A lone tryptophan sat in a loop at the edge of this site, beside helices that mixed small hydrophobic side chains with charged ones. The target was a pseudouridine synthase from Gammaproteobacteria, possibly just one domain of it, and the binder was an antibody Fv. All structures and binding outcomes here were predicted computationally, and none was measured in an assay.

Target sequence: MSDDSRQVHRVADSLLNIEIELRRLELWQEDRPAPEAFQSTQPFCIDTMTFPQWLQFVFLERMAMMVEAGEPLPSISGIAPMVEEHFRGLPQSGRQLQAALEEMDRLLTGEGQ

Starting design: VH: EVQLVESGGGLVQPGGSLRLSCAASGFTFSHYVMHWVRQAPGKGLEWVASIYPYDGSTYYADSVKGRFTISADTSKNTAYLQMNSLRAEDTAVYYCARSRLFGLAYWGQGTLVTVSS VL: DIQMTQSPSSLSASVGDRVTITCRASQRKGGIIGLAWYQQKPGKAPKLLIYSFNRLQSGVPSRFSGSRSGTDFTLTISSLQPEDFATYYCQQRQNNAILTFGQGTKVEIK

Structure prediction before any mutation:
Amino acid sequence: MSDDSRQVHRVADSLLNIEIELRRLELWQEDRPAPEAFQSTQPFCIDTMTFPQWLQFVFLERMAMMVEAGEPLPSISGIAPMVEEHFRGLPQSGRQLQAALEEMDRLLTGEGQ
Amino acid sequence: EVQLVESGGGLVQPGGSLRLSCAASGFTFSHYVMHWVRQAPGKGLEWVASIYPYDGSTYYADSVKGRFTISADTSKNTAYLQMNSLRAEDTAVYYCARSRLFGLAYWGQGTLVTVSS
Amino acid sequence: DIQMTQSPSSLSASVGDRVTITCRASQRKGGIIGLAWYQQKPGKAPKLLIYSFNRLQSGVPSRFSGSRSGTDFTLTISSLQPEDFATYYCQQRQNNAILTFGQGTKVEIK
């Protein structure tokens, strides 16, 4: 019980931190992608969305709903490397966003429990 | 069904103390943040304090720091607000509410605290 | 400290009118998250209408909507109904524990 409570709260805080960083980096967008973009069968919707869009409109939304509903959290990994790739070669630093997603990867793989 | 029920309100003299309770049911208590929000007569909503029941972390509005203490007993699914050194401006209906990520979707009915000579 | 200022403090409108209430945050960059709107009727606890700026809470009529422009946040009622007489509050948070409410906007139906 206490381990589940800690994970749930740490995931909730991490979701908030990821949103904060997306907004600070000006990667948070007001307009939702077209409905067709959400029908991708590729990992991270890489064929229809940018990674920040996937993070905002797919990952954060689904995770927030699961956390709010008290549903079991999924086992998922590999989110942080996608952020590294997004910022490769750009002048803007994604270090704080990457750290938030490394924490999320640990929480969702069961590490740090 | 999610339920939050406040109790413990009443009339108290300035400088006095009062303890409010918020009994929770219908959800895993330790998975949520519990809040106290007050509303003085004819006035707006004011956040007072919050607690993470699972580890006891607490947060307070500047207006109540040092005077109020929020606590929780996970074995009873109950949050508490100990109010000391009460002042006339603490007169309000006190609501408890819970949240995790979204706004405060679940509120209690409120309990009235009146601080008057 | 983020302060939330609502405007107007009160308004009167007729059934069917489009009503707009604005909430402005005291800070401009990147710090406003999780903004919510509440409806409160006399003697009742507040009711959550909108969370995360523009997401409609379950059971809330679609005539309510939320939007953001910078540090200005707007609640819109597209066609005011008699049951919409109430006071409305915005609320932001810095994290999951520390909350700030606007001072409220009273909507009166003519």

Numbering ran sequentially along each chain rather than by an antibody scheme. Binder residues are marked VH or VL, and unmarked residues belong to the target. The starting design served as the first lead.

## Trial 1: VL 51 and 55

VL Y51V changed a framework residue that grazed M65, and VL R55Y replaced a CDR-L2 arginine salt-bridged to E61. Computationally, the variant bound unfavorably compared with the current lead. It could not be placed reliably on the target. Tyrosine cannot form a salt bridge, a plausible cost, though the smaller valine may also have contributed.

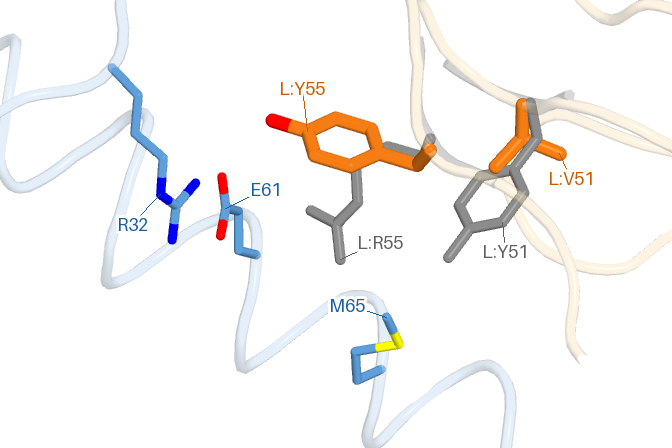
VL R55Y and VL Y51V near R32, E61 and M65, with old side chains gray, new ones orange and target residues blue. Each close-up shows one of several predicted models, with close polar atoms joined by dashes; only those that persist from model to model count as bonds in the text.

## Trial 2: VH 30 and VL 33

VH S30Q lengthened a CDR-H1 serine that hydrogen-bonded to S5 and, through its backbone, to H9. VL I33W replaced a CDR-L1 isoleucine resting against L16, E19 and I20. For this variant, the interface was predicted to bind worse. No dependable pose emerged, perhaps because the larger side chains crowded the helix.

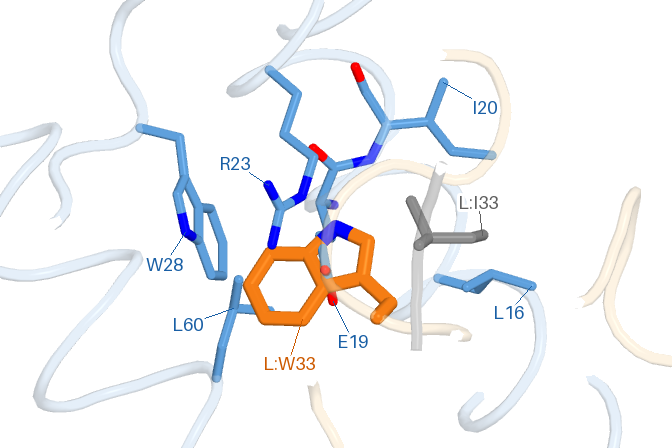
VL I33W beside L16, E19, I20 and L60.

## Trial 3: VH 102 and VL 96

VH F102L altered a CDR-H3 ring lying against A64, M65 and E68, with a backbone hydrogen bond to E68. VL N96T altered a CDR-L3 asparagine that hydrogen-bonded to D13 and touched L16. With these mutations in the binder, predicted affinity fell. The binding mode was uncertain, but leucine offers less surface than phenylalanine, and threonine might not have reached D13.

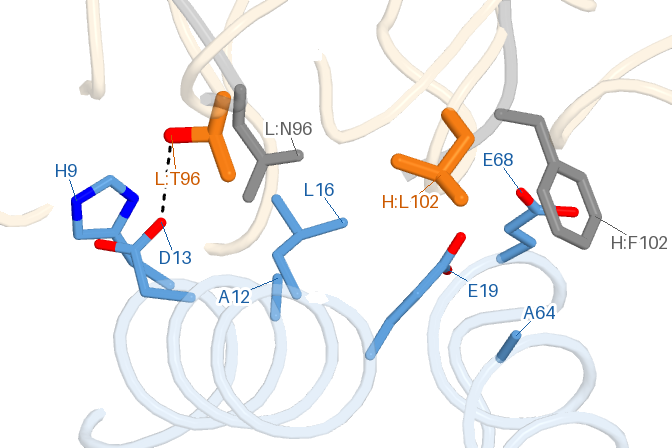
VL N96T and VH F102L among D13, L16, A64 and E68.

## Trial 4: VL 29 and 32

VL K29D and VL I32D put aspartates into CDR-L1, where the lysine had no persistent contact and the isoleucine only brushed R23. With both in place, the current lead was outperformed in the prediction, and the variant became the new lead.

VL D32 formed a salt bridge with R23 and a backbone hydrogen bond to E19, despite sitting near that glutamate's like charge. VL D29 merely skimmed I20. The pose shifted, bringing VH L101 against V8 and VH F102 against A12, while VH S30 lost its hydrogen bonds. Pairing with R23 was a likely benefit, although neither mutation was tested alone.

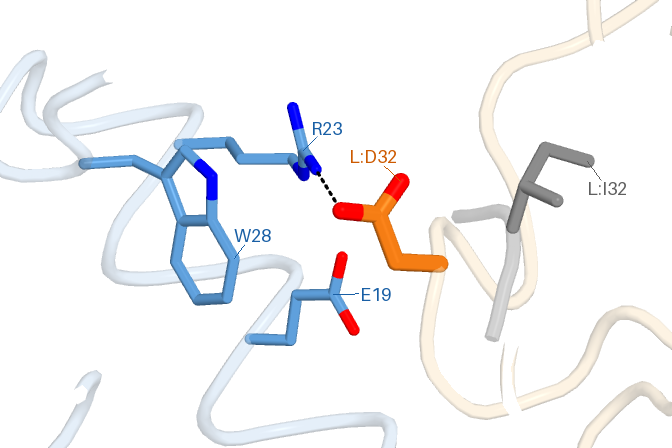
VL I32D beside E19, R23 and W28.

## Trial 5: VH 59 and VL 52

VH Y59L and VL S52N changed CDR-H2 and CDR-L2 residues that lightly touched H9 and A64, respectively. Given these mutations, the variant was expected to fall far short of the current lead in binding. Its placement was unreliable, and such faint original contacts did not explain so large a drop.

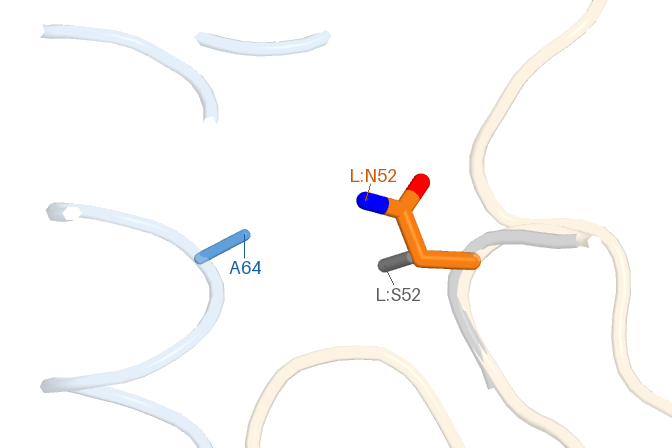
VL S52N next to A64.

## Trial 6: VL 31 and 55

VL G31N added a side chain to a CDR-L1 glycine that grazed E19. VL R55W replaced the arginine that paired with E61 and now also leaned on M65. Computationally, this binder compared very unfavorably with the current lead. It found no well-defined pose. As in trial 1, an aromatic ring had replaced the charge facing E61, suggesting that arginine suited this spot, though both trials carried a second mutation.

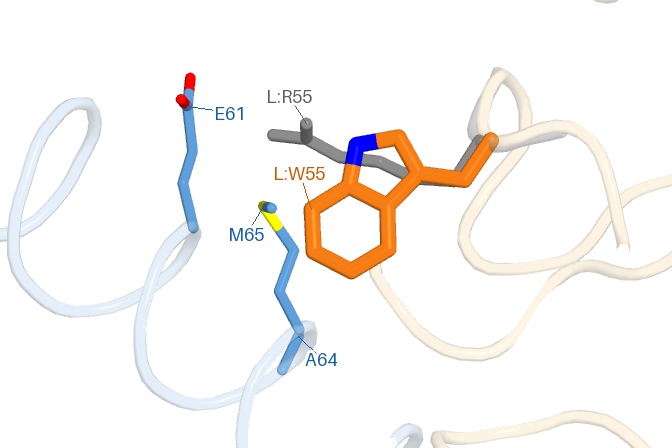
VL R55W near E61, A64 and M65.

## Trial 7: VH 102 and VL 32

VH F102P replaced the ring now lying against A12, L15 and L16, whose backbone still bonded to E68. VL D32W replaced the aspartate engaging R23 and E19. The resulting interface was modelled to bind far worse. The complex was left unresolved. Proline has no backbone NH to offer E68, and tryptophan has no charge for R23, so either could have been costly.

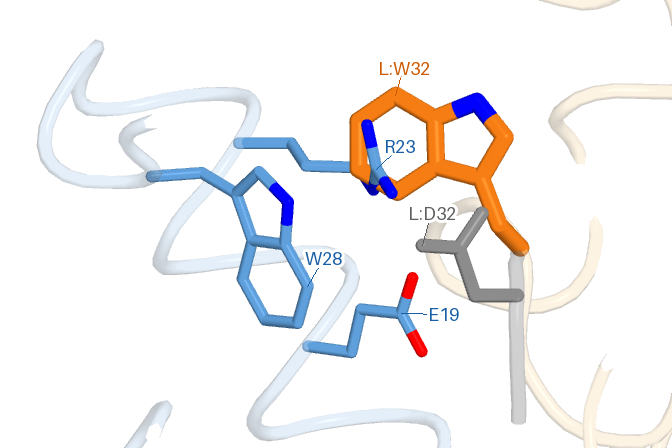
VL D32W with E19, R23 and W28.

## Trial 8: VH 54 and VL 52

VH Y54W enlarged a CDR-H2 ring resting on R6, and VL S52W replaced the serine that skimmed A64. Once these went into the binder, predicted affinity fell steeply. No trustworthy pose came out. Both substitutions tried at VL 52 were larger than serine, so space there may have been tight, but neither was isolated.

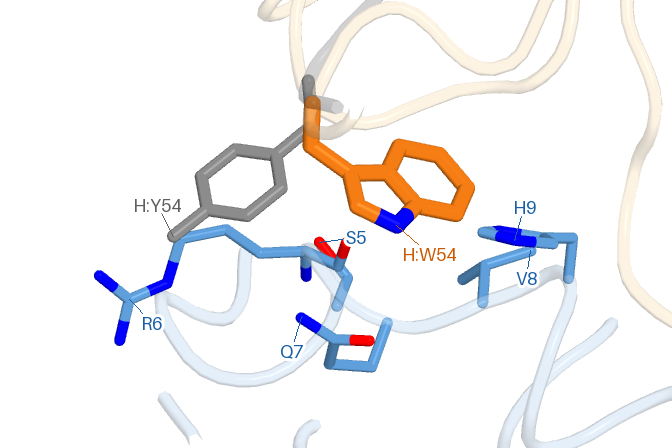
VH Y54W near S5, R6 and H9.

## Trial 9: VH 31 and 102

VH H31W replaced a CDR-H1 histidine that touched and hydrogen-bonded to S5. VH F102T shrank the ring against A12, L15 and L16. In the prediction, the current lead remained the better binder. The variant's position was ambiguous. Leucine, proline and threonine at VH 102 had each accompanied a decline, consistent with a preference for a broad hydrophobic ring.

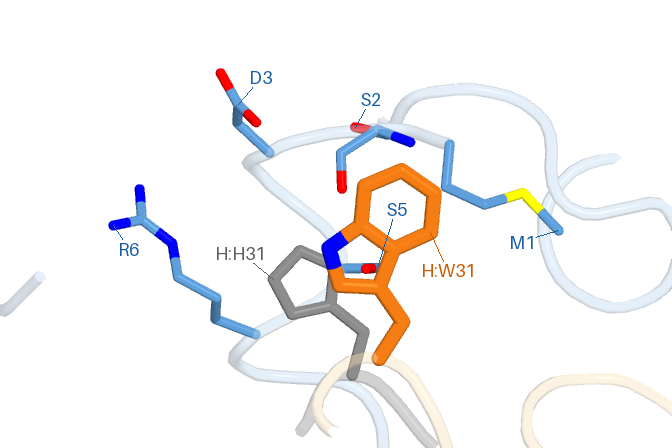
VH H31W near D3, S5 and R6.

## Trial 10: VL 31 and 32

VL G31R replaced the glycine brushing E19, and VL D32N neutralized the aspartate paired with R23. The variant was expected to fall well short of the current lead, by a large margin. It had no reliable binding mode. Asparagine keeps roughly the shape of aspartate, so the lost charge was a suspect, as was a long arginine so close to the helix.

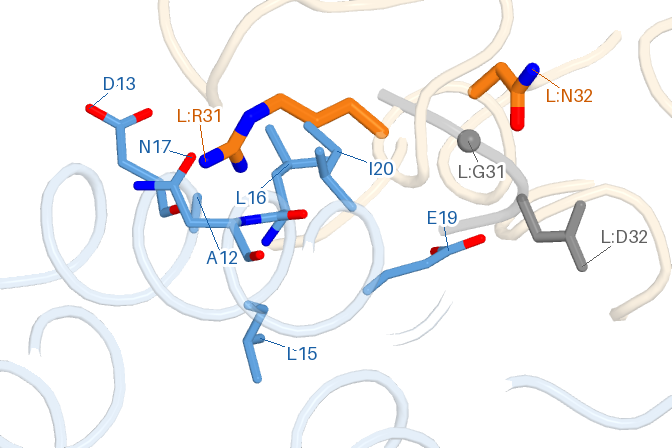
VL G31R and VL D32N near L16, E19 and I20.

## Trial 11: VH 31 and VL 93

VH H31D replaced the histidine bonded to S5, and VL R93S removed a CDR-L3 arginine that was salt-bridged to D13. Computationally, the pair bound far less favorably than the current lead. The pose could not be established. The binder had gained an acid and lost a base, which may have sat poorly with the acidic D13.

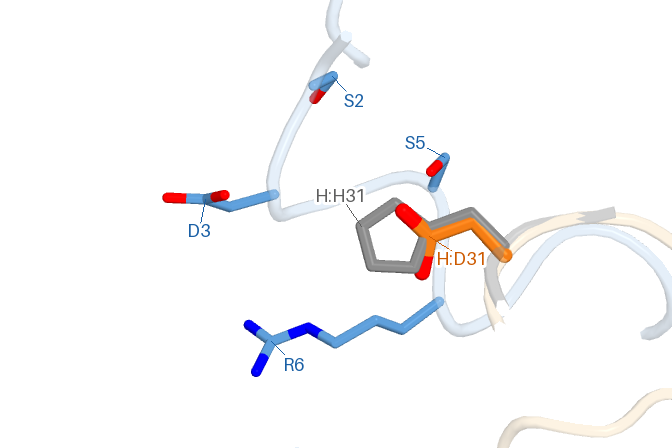
VH H31D near D3, S5 and R6.

## Trial 12: VH 31 and 101

VH H31D, again replacing the contact with S5, came with VH L101I. That CDR-H3 leucine touched V8, V11, A12, V67 and E68, and its backbone bonded to E68. For this variant, the interface was predicted to bind far better, and it became the current lead.

In a shifted pose, VH I101 kept the E68 bond and nestled against A12, L15, L16, A64 and V67. VH F102 moved from A12 and L15 back to M65 and E68, and VH Y52 traded the S5 backbone for a hydrogen bond to D13. VH D31 only grazed V8. Isoleucine, which branches closer to the backbone, may have fitted the hydrophobic patch between the helices more snugly, though it was not tested alone. VH H31D was evidently compatible with a gain, casting more suspicion on VL R93S in trial 11.

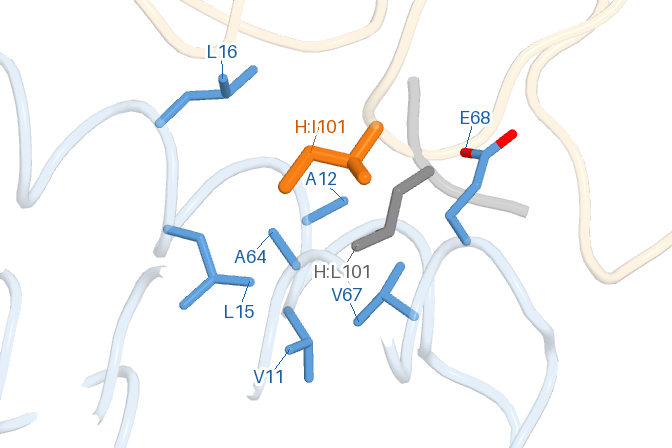
VH L101I among A12, L15, L16, A64, V67 and E68.

## Trial 13: VH 54 and VL 31

VH Y54F removed the hydroxyl from the ring on R6. VL G31N replaced the glycine, by now lightly touching E19, I20 and R23. With these mutations, computed affinity dropped sharply.

VH F54 lay against Q7 instead, and VL N31 against E19. VH D31 gained a backbone hydrogen bond to H9, but VH Y52 lost its bond to D13 and VH R100 let go of V67. These losses elsewhere probably mattered, but could not be assigned to either mutation.

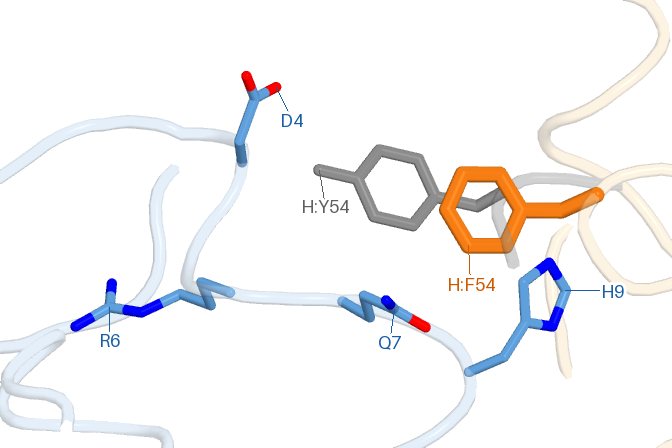
VH Y54F near R6, Q7 and H9.

## Trial 14: VH 100 and VL 31

VH R100G removed a CDR-H3 side chain that lay along V67 and E68 and hydrogen-bonded to the V67 backbone. VL G31S replaced the glycine near E19, I20 and R23. The current lead was predicted to remain much the better binder.

The pose shifted, leaving VH G100 just brushing H9 and VL S31 against E19. VH Y52 lost H9 and D13, and VH I101 lost A12. Glycine could neither replace the arginine's contacts nor restrain the loop as much, which may have unseated CDR-H3.

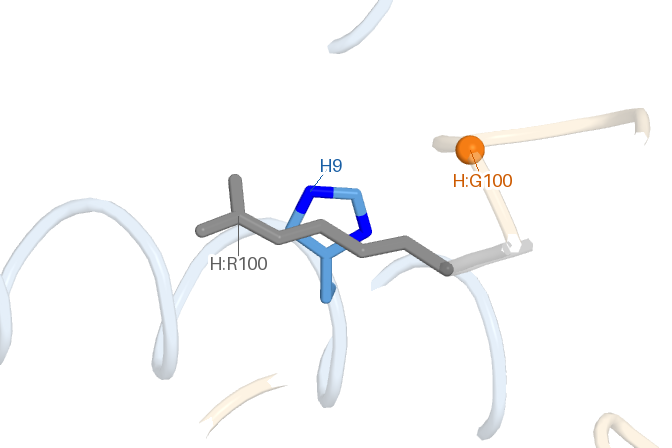
The site of VH R100G, with H9.

## Trial 15: VL 31 and 51

VL G31S, at the same lightly touching glycine, came with VL Y51N, at a framework tyrosine that no longer had a lasting contact. Given these mutations, the variant was expected to surpass the current lead in binding, and it took over that role.

VL S31 hydrogen-bonded to E19, while VL N51 stayed clear of the target. Framework VL R68 reached E30, and VH I101 exchanged L16 for E68. A small hydroxyl plausibly suited E19 better than the asparagine or arginine tried earlier, although an indirect effect of VL N51 remained possible. The result also pointed to VH R100G as the likelier problem in trial 14.

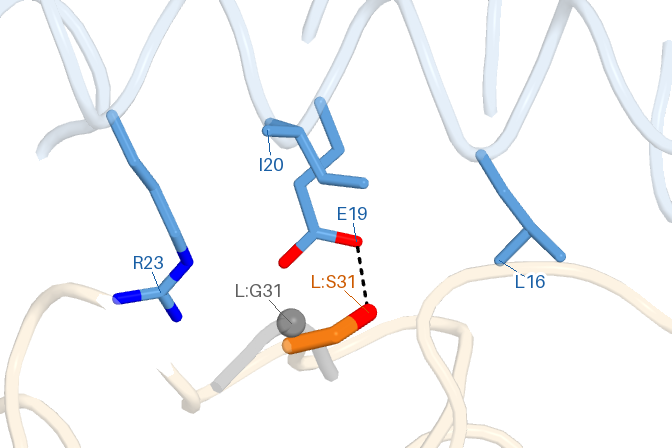
VL G31S beside L16, E19, I20 and R23.

## Trial 16: VH 30 and 101

VH S30D replaced a serine whose backbone bonded to H9. VH I101Y replaced the isoleucine seated against A12, L15, A64, V67 and E68. Computationally, this binder fared far worse than the current lead.

VH D30 made no sustained contact, and VH Y101 kept only V67, losing the backbone bond to E68. VH Y54 left H9, and VH R100 left V67. Tyrosine was probably too bulky for the patch, though the aspartate may have shared the cost.

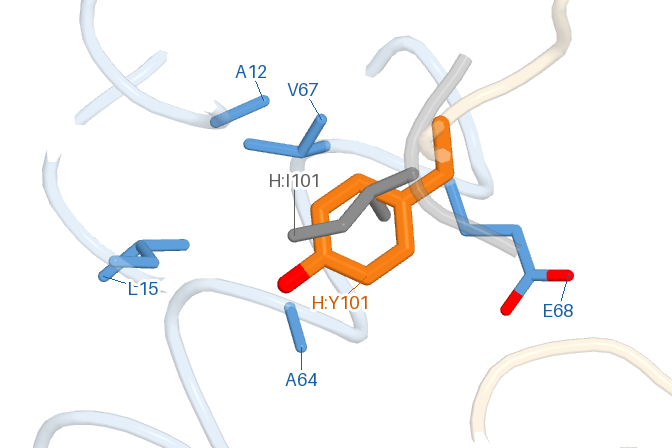
VH I101Y among A12, L15, A64, V67 and E68.

## What the target wanted

The best design came from trial 15 and carried VH H31D and L101I with VL K29D, G31S, I32D and Y51N. It was predicted to bind far better than the start, with a confidently modelled interface.

Final design: VH: EVQLVESGGGLVQPGGSLRLSCAASGFTFSDYVMHWVRQAPGKGLEWVASIYPYDGSTYYADSVKGRFTISADTSKNTAYLQMNSLRAEDTAVYYCARSRIFGLAYWGQGTLVTVSS VL: DIQMTQSPSSLSASVGDRVTITCRASQRDGSDIGLAWYQQKPGKAPKLLINSFNRLQSGVPSRFSGSRSGTDFTLTISSLQPEDFATYYCQQRQNNAILTFGQGTKVEIK

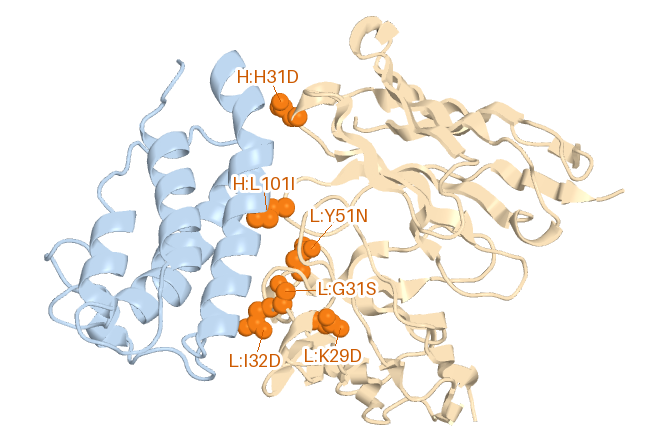
The final complex, with the target pale blue, the binder pale orange and side chains that differ from the start as orange spheres.

Because mutations came in pairs, preferences at single positions remained inferences. At the center, the predictions favored a branched aliphatic residue at VH 101 against A12, L15, A64 and V67, and phenylalanine at VH 102 against A64 and M65, with both backbones bonding to E68. Arginine at VH 100 held the V67 backbone.

Around that core, they favored matched polar partners. VL D32 paired with R23 and also touched and hydrogen-bonded to W28, VL S31 bonded to E19, and VL R68 formed a salt bridge with E30. VH Y52 and VL N96 bonded to D13, while VH S30, D31 and Y54 covered S5, R6 and H9. VL I33 supplied hydrophobic contact with L16 and L60.

The predictions argued against bulky rings at VH 101 and VL 33, larger residues at VL 52, smaller ones at VH 100 and 102, and removing the charge from VL D32, R55 or R93.